Biochemist: The target is phosphoribosyl-ATP pyrophosphatase from Planctomycetota, an enzyme of histidine biosynthesis, and the binder is a 93-residue minibinder.

Target sequence, possibly a single domain: MSEPQTVLTRLMATIEDRQANPSEKSYTSQLLAGGVAKIGAKITEEAAEVVEAAGEPGDAGREHLVREAADLVYHLLVMLAHRGSNLAEVEAELAHRFGISGLEEKAAR

Starting binder: FTEEEKRRAGREFIEAQIALLEEAKRQGLTAEDALTIVIFSVLLQYTPENRDAADEFEGVAFAMYDELKAQRRAGQPPKYSLEEVIEIVKGLL

The predicted pose of the binder on its target:
Amino acid sequence: MSEPQTVLTRLMATIEDRQANPSEKSYTSQLLAGGVAKIGAKITEEAAEVVEAAGEPGDAGREHLVREAADLVYHLLVMLAHRGSNLAEVEAELAHRFGISGLEEKAAR
Amino acid sequence: FTEEEKRRAGREFIEAQIALLEEAKRQGLTAEDALTIVIFSVLLQYTPENRDAADEFEGVAFAMYDELKAQRRAGQPPKYSLEEVIEIVKGLL
């Protein structure tokens, strides 16, 4: 490995490995086995916690928000893996929306 | 890997999680916050050698974390103290 991966890229790789090599003891494998219904319930729960934490004042609220956001991100990555997608596809979609393609089109004119 | 190499890697992995939980206890963290630390440690420190132990720890740690979070959201007292979490994890050795 010539360069360190980002934390999210490493997390995605771990989730994909558990998908390819399931274990009944692994929480990630249990989520994947439960499918859209089980993973989706966790996403909805964590999203609600993010909203609640965002309304809490001070550093304690900010710290709570960060924890819930991390939980939400994890479960989103599990859903992507479940449907055969990945973090890179989400990044590519965002890049197209934030004008990278538009800058390239203007340069070509 | 041999069964002995996997057992050794598994013990070392669990001992590392116990050390993180003990440090969280020294810092006065709640059981819920301490579990957040070790849950992401598991997901990021997984190796082929420690796979079985890491999978088992993941299941146990997430289960405790989810229960504690549900209790906090419901305004109920936590089911586990951090000391109890540490003892449960030691049971995986």

What does the site look like?

Structural biologist: It is mostly helical, with a loop running through Asn21, Lys25 and Ser26. The target offers nonpolar surface at Leu11, Tyr27 and Tyr74, positive charges such as Arg18 and Arg67, and an acidic patch that includes Glu46, Glu49, Glu68 and Asp71. The binder faces it with its second and third helices and the loop between them. All the structures and outcomes we discuss are computed predictions, not measurements.

Biochemist: Each step alters the parent, meaning the best binder so far. What happens with Arg51His and Arg73Asn together?

Structural biologist: The pair ranks lower. In the parent, Arg51 forms a salt bridge with target Asp17 and a hydrogen bond to the backbone of target Asn21, while binder Arg73 pairs with target Glu49. The variant cannot be placed reliably. Losing those charge pairs is a plausible cause, but neither substitution can be singled out.

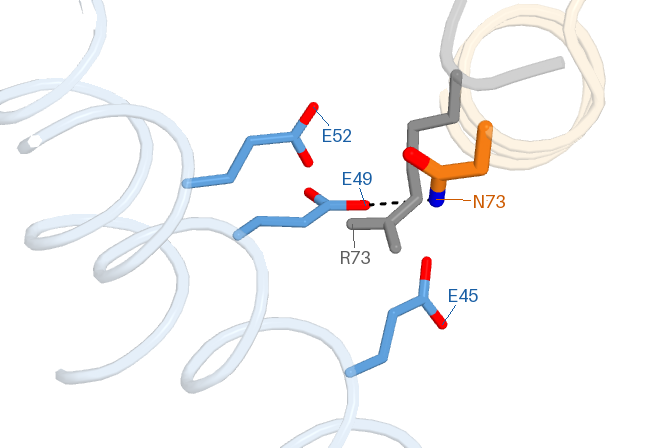
Arg73Asn is shown near target Glu45, Glu49 and Glu52, with the old side chain gray, the new one orange and target residues blue. In every panel, a dashed line is a polar contact in that particular model; the text goes by what most predictions agree on, which may be fewer bonds.

Biochemist: What about Leu44Ala with Phe62Ile?

Structural biologist: The calculation disfavors it. Binder Leu44 rests against target Arg10, and binder Phe62 lies against target Tyr27 and Tyr74. Both replacements are smaller and may cover these surfaces less well, though there is no dependable model of the complex to confirm it.

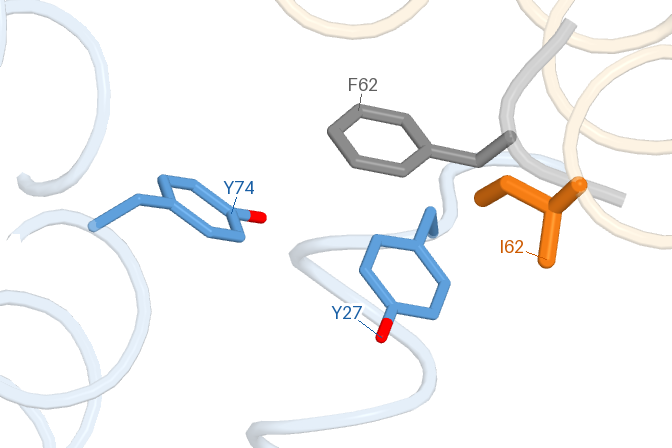
Phe62Ile is shown with target Tyr27 and Tyr74.

Biochemist: And Leu44Asn alone?

Structural biologist: It ranks about level with the parent, so leucine stays. Leucine touches target Arg10 and hydrogen-bonds to it through the backbone, and asparagine also makes a hydrogen bond there. Binder Glu58 gains one to the backbone of target Tyr27. This end of the second helix seems to tolerate a polar residue.

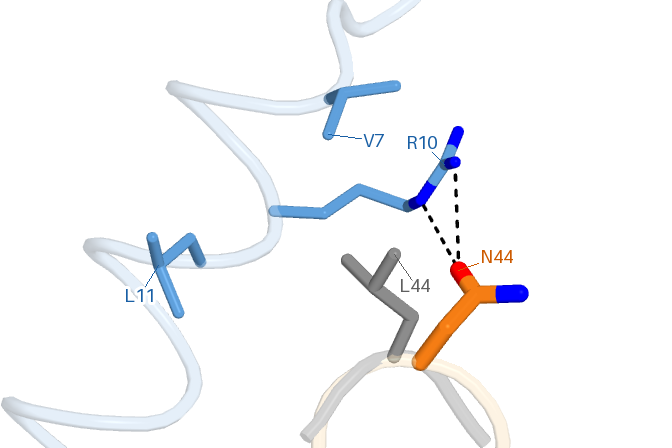
Leu44Asn is shown beside target Val7, Arg10 and Leu11.

Biochemist: How does Asp55Ser fare, in the third helix?

Structural biologist: It ranks higher and becomes the parent. Aspartate makes a salt bridge with target Arg18 and a hydrogen bond to target Ser23, whereas serine keeps only the contact with target Ser26. Those losses don't explain the gain. Perhaps serine relieves charge crowding near binder Glu56 and Glu58, or costs less to strip of water.

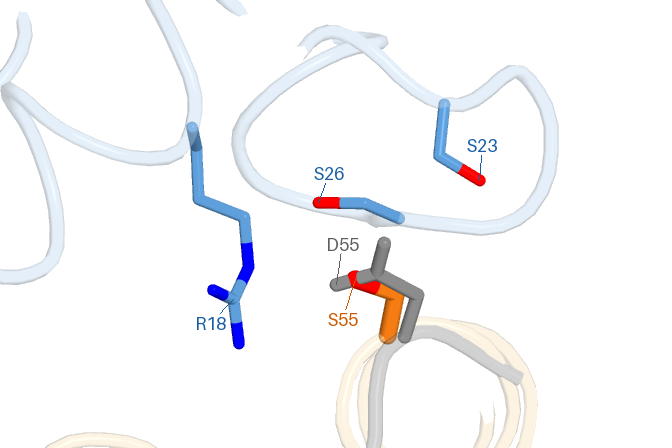
Asp55Ser is shown with target Arg18, Ser23 and Ser26.

Biochemist: From there, what do Ser55Thr and Phe62Tyr do?

Structural biologist: Together they rank lower, and the binder's placement becomes uncertain. Threonine adds a methyl group where serine meets target Ser26, and tyrosine adds a hydroxyl to the ring facing target Tyr27 and Tyr74. Either might crowd its neighbors, but this step cannot separate them.

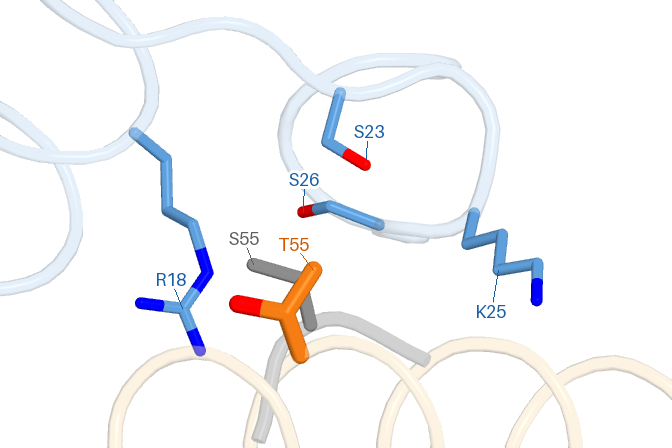
Ser55Thr is shown among target Arg18, Ser23, Lys25 and Ser26.

Biochemist: What is the effect of Arg51Leu?

Structural biologist: It is strongly disfavored. The parent's arginine pairs with target Asp17 and leans against target Asn21. Leucine has neither the charge nor the reach, which may be why no reliable arrangement of the complex emerges.

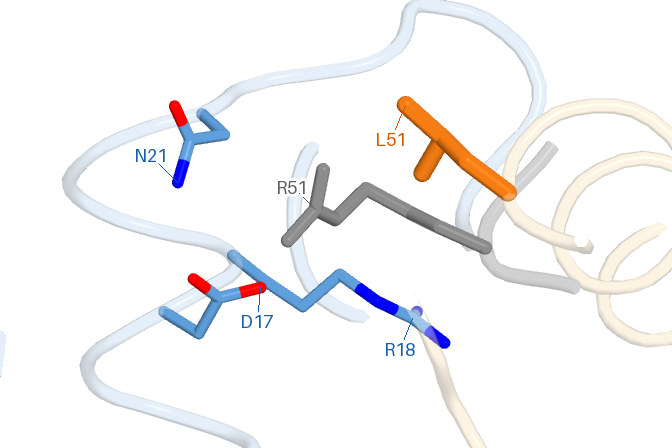
Arg51Leu is shown near target Asp17, Arg18 and Asn21.

Biochemist: Suppose Phe40Ile comes with Lys69Arg?

Structural biologist: That variant ranks lower. Binder Phe40 lies against target Ala70 and Tyr74, while isoleucine only grazes target Asp71. Arginine at 69 preserves lysine's salt bridges to target Glu46, Glu68 and Asp71. However, binder Tyr65 loses its packing against Asp71, and binder Arg72 its bridge to Glu68. The missing ring could be responsible, as could a bulkier arginine disturbing its neighbors.

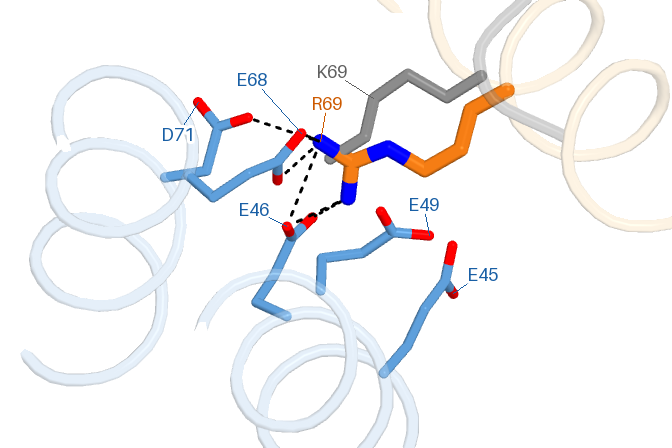
Lys69Arg is shown with target Glu45, Glu46, Glu49, Glu68 and Asp71.

Biochemist: How about Gly59Gln?

Structural biologist: It ranks far lower. This glycine in the third helix makes only glancing contact with target Lys25 and Tyr27. The variant has no trustworthy placement, but I suspect glutamine needs room that is unavailable where the two chains approach.

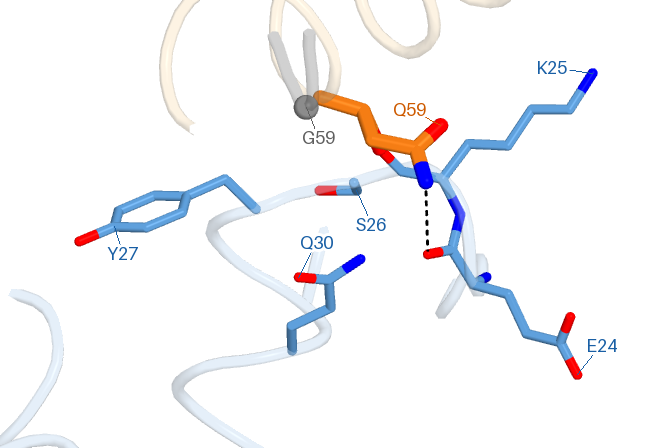
Gly59Gln is shown beside target Lys25, Ser26, Tyr27 and Gln30.

Biochemist: And next door, Glu58Lys?

Structural biologist: The calculation strongly disfavors it. Binder Glu58 forms a salt bridge with target Arg18 and hydrogen-bonds to target Ser26 and Thr28, including the latter's backbone. Lysine cannot accept those hydrogen bonds and would bring positive charge toward Arg18. That probably explains why the binder finds no convincing position.

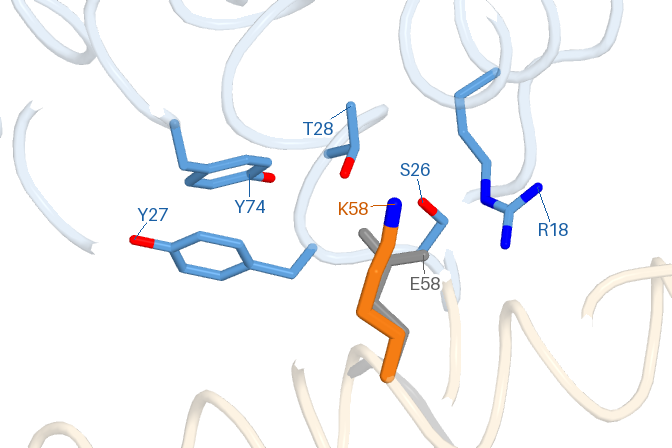
Glu58Lys is shown with the variant laid onto the parent's pose, near target Arg18, Ser26, Tyr27 and Thr28.

Biochemist: What does Arg73Glu give?

Structural biologist: A much lower rank. In this parent, Arg73 bridges to target Glu49 and Glu52. Glutamate would face those acids with a charge of the same sign, so repulsion is the likely reason, although the variant's geometry is uncertain.

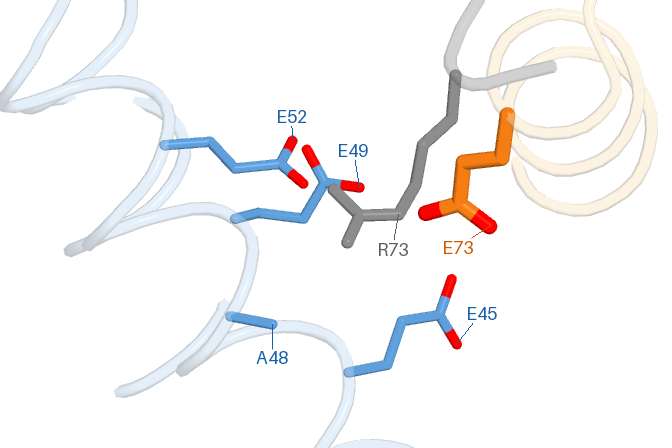
Arg73Glu is shown with target Glu45, Ala48, Glu49 and Glu52.

Biochemist: In the binder's loop, how does Tyr46Arg do?

Structural biologist: It ranks far below the parent. Tyrosine touches target Thr14 and Asp17 and hydrogen-bonds to the latter. Arginine might seem a good partner for Asp17, but target Arg18 is also close and could repel a long cationic side chain. The modelled complex is too uncertain to tell.

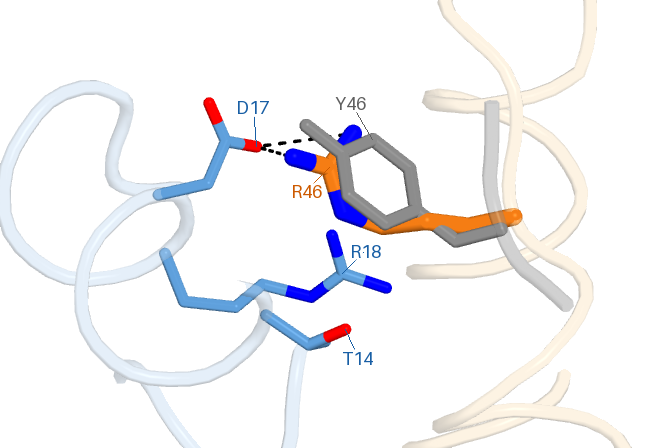
Tyr46Arg is shown near target Thr14, Asp17 and Arg18.

Biochemist: What happens with Gly59Ser?

Structural biologist: It is heavily disfavored, with no clear placement on the target. Serine is small, yet like glutamine it ranks far below glycine beside target Lys25 and Tyr27. Together the two results suggest that this spot has no room for a side chain, so a residue with hardly any contacts can still matter.

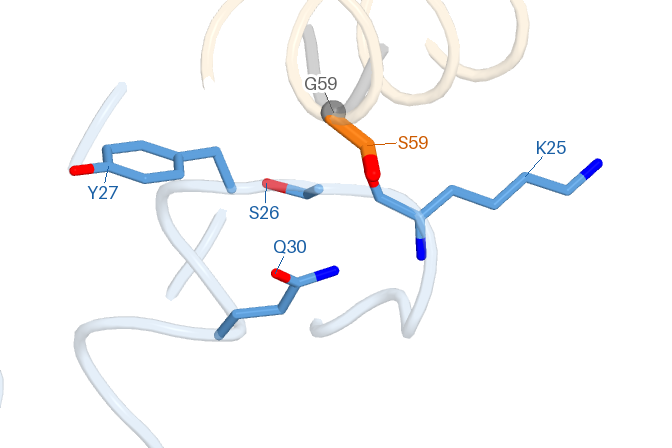
Gly59Ser is shown with target Lys25, Ser26, Tyr27 and Gln30.

Biochemist: And Tyr65Phe combined with Arg73Leu?

Structural biologist: The combination ranks lower. Phenylalanine lacks the hydroxyl that lets binder Tyr65 hydrogen-bond to target Asp71, and leucine cannot replace the salt bridges to target Glu49 and Glu52. Both remove polar partners from the acidic patch, but without a reliable structure or separate variants I cannot divide the effect.

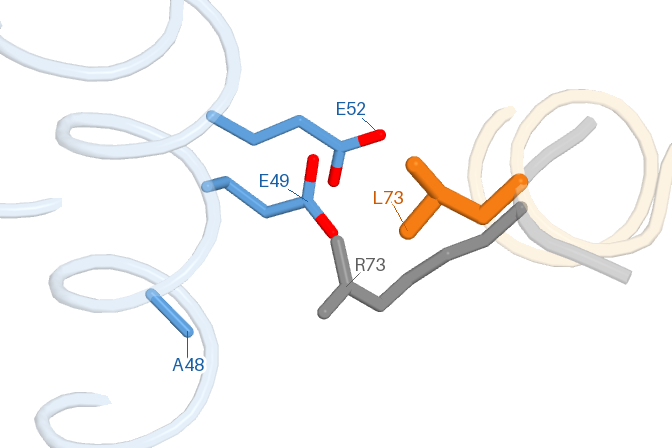
Arg73Leu is shown beside target Ala48, Glu49 and Glu52.

Biochemist: Where does Arg51Ser land?

Structural biologist: It ranks below the parent. Serine makes no lasting contact with the target, so arginine's interactions with Asp17 and Asn21 disappear. Binder Tyr46 also lets go of target Asp17 and touches target Arg18 instead. Arginine may therefore help to hold the neighboring loop in position.

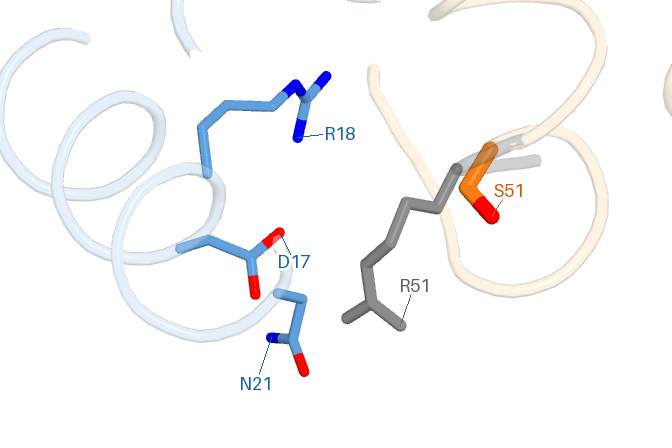
Arg51Ser is shown with target Asp17, Arg18 and Asn21.

Biochemist: What about Thr36Ser with Tyr46Ser?

Structural biologist: That pair ranks far higher, and both serines join Ser55 in the parent. Binder Thr36 touches target Arg67, whereas Ser36 has no persistent partner. Ser46 trades tyrosine's contacts with target Thr14 and Asp17 for a hydrogen bond to target Arg18. Binder Glu58 gains a hydrogen bond to the backbone of target Tyr27, and binder Lys69 gains a salt bridge to target Glu49 as binder Arg72 loses one. A small polar loop residue may let the binder settle better, but neither substitution appears alone, so the credit belongs to the pair.

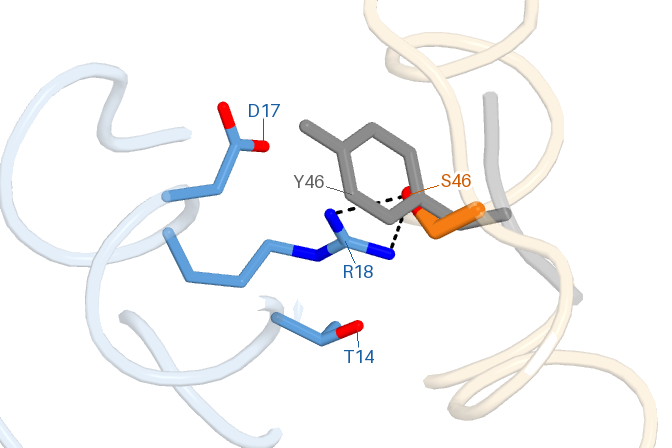
Tyr46Ser is shown near target Thr14, Asp17 and Arg18.

Biochemist: How does Arg51Leu behave in this parent?

Structural biologist: Again it ranks far lower. This time the contacts can be read: leucine only brushes target Arg18, and the salt bridge to target Asp17 is gone. Binder Ser55 also loses the hydrogen bond it makes to Arg18 in this parent. Binder Leu43 gains contact with target Thr14, and binder Arg73 swaps target Glu52 for Glu45, apparently without compensating. The result supports a need for a long, positive side chain at 51.

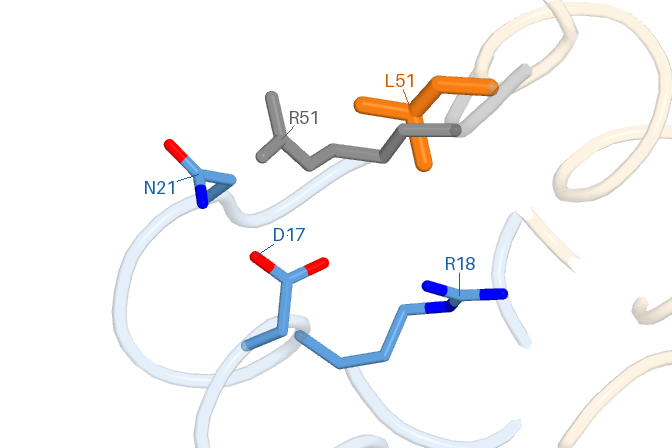
Arg51Leu is shown beside target Asp17, Arg18 and Asn21.

Biochemist: And Asp33Val, in the second helix?

Structural biologist: The calculation favors it, and it is carried forward. Aspartate forms a salt bridge with target Arg67, while valine rests against the same residue. Exposed salt bridges often contribute little because water competes for both partners, and arginine's long side chain offers surface for packing. Removing a charge beside binder Glu32, which lies near target Glu68, might also help.

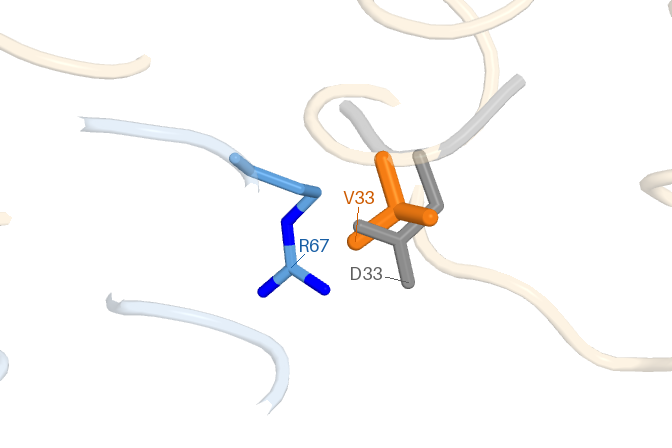
Asp33Val is shown with target Arg67.

Biochemist: What does Lys69Tyr do?

Structural biologist: It ranks lower. Lysine forms salt bridges with target Glu46, Glu49, Glu68 and Asp71. Tyrosine lies against target Glu45 and Glu49 and hydrogen-bonds to the latter, and binder Asp66 is no longer close to the like charge of target Glu46. Those changes seem insufficient to replace a positive charge amid so many acids.

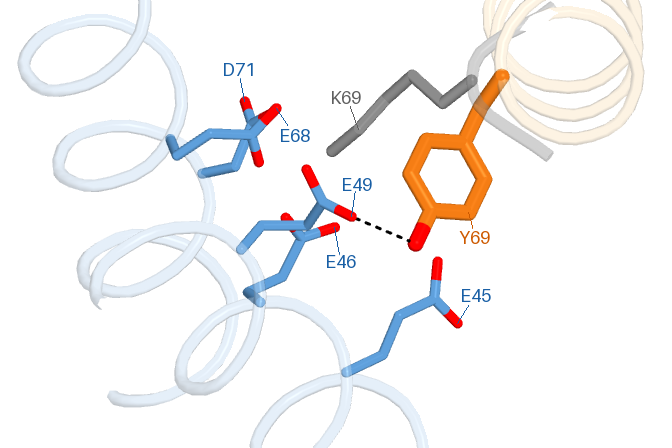
Lys69Tyr is shown among target Glu45, Glu46, Glu49, Glu68 and Asp71.

Biochemist: Which design comes out best overall?

Structural biologist: The one carrying Asp33Val, Thr36Ser, Tyr46Ser and Asp55Ser. It ranks far higher than the start, and its interface is predicted with confidence.

Its sequence: FTEEEKRRAGREFIEAQIALLEEAKRQGLTAEVALSIVIFSVLLQSTPENRDAASEFEGVAFAMYDELKAQRRAGQPPKYSLEEVIEIVKGLL

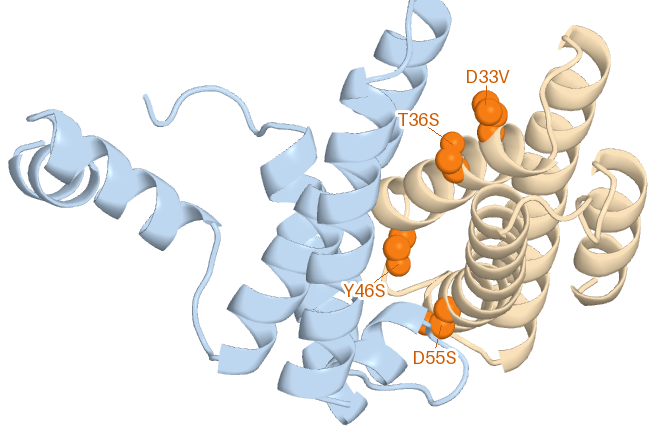
The whole final complex is shown with the target pale blue, the binder pale orange and the side chains that differ from the start as orange spheres.

Biochemist: So what does this target want from a binder?

Structural biologist: The predictions favor matched charges along the binder's third helix: Arg51 for target Asp17, Glu58 for target Arg18 and the Ser26 to Thr28 stretch, and positive side chains at 69 and 73 for the acidic patch. They also favor glycine at 59, beside target Lys25 and Tyr27.

In the model, binder Phe40, Leu43 and Phe62 cover the surface formed by target Leu11, Tyr27 and Tyr74, and binder Tyr65 hydrogen-bonds to target Asp71. The case for keeping them is less direct, since the aromatic residues change only in paired substitutions and Leu43 is never varied.

Elsewhere on the binder, the calculation prefers serine at 55, serines at 36 and 46 taken together, and valine at 33, and it tolerates asparagine at 44. Some salt bridges are thus dispensable, as at 33 and 55. For better predicted binding, avoid reversing the charge at 58 or 73, removing it at 51 or 69, placing arginine at 46, or adding a side chain at 59.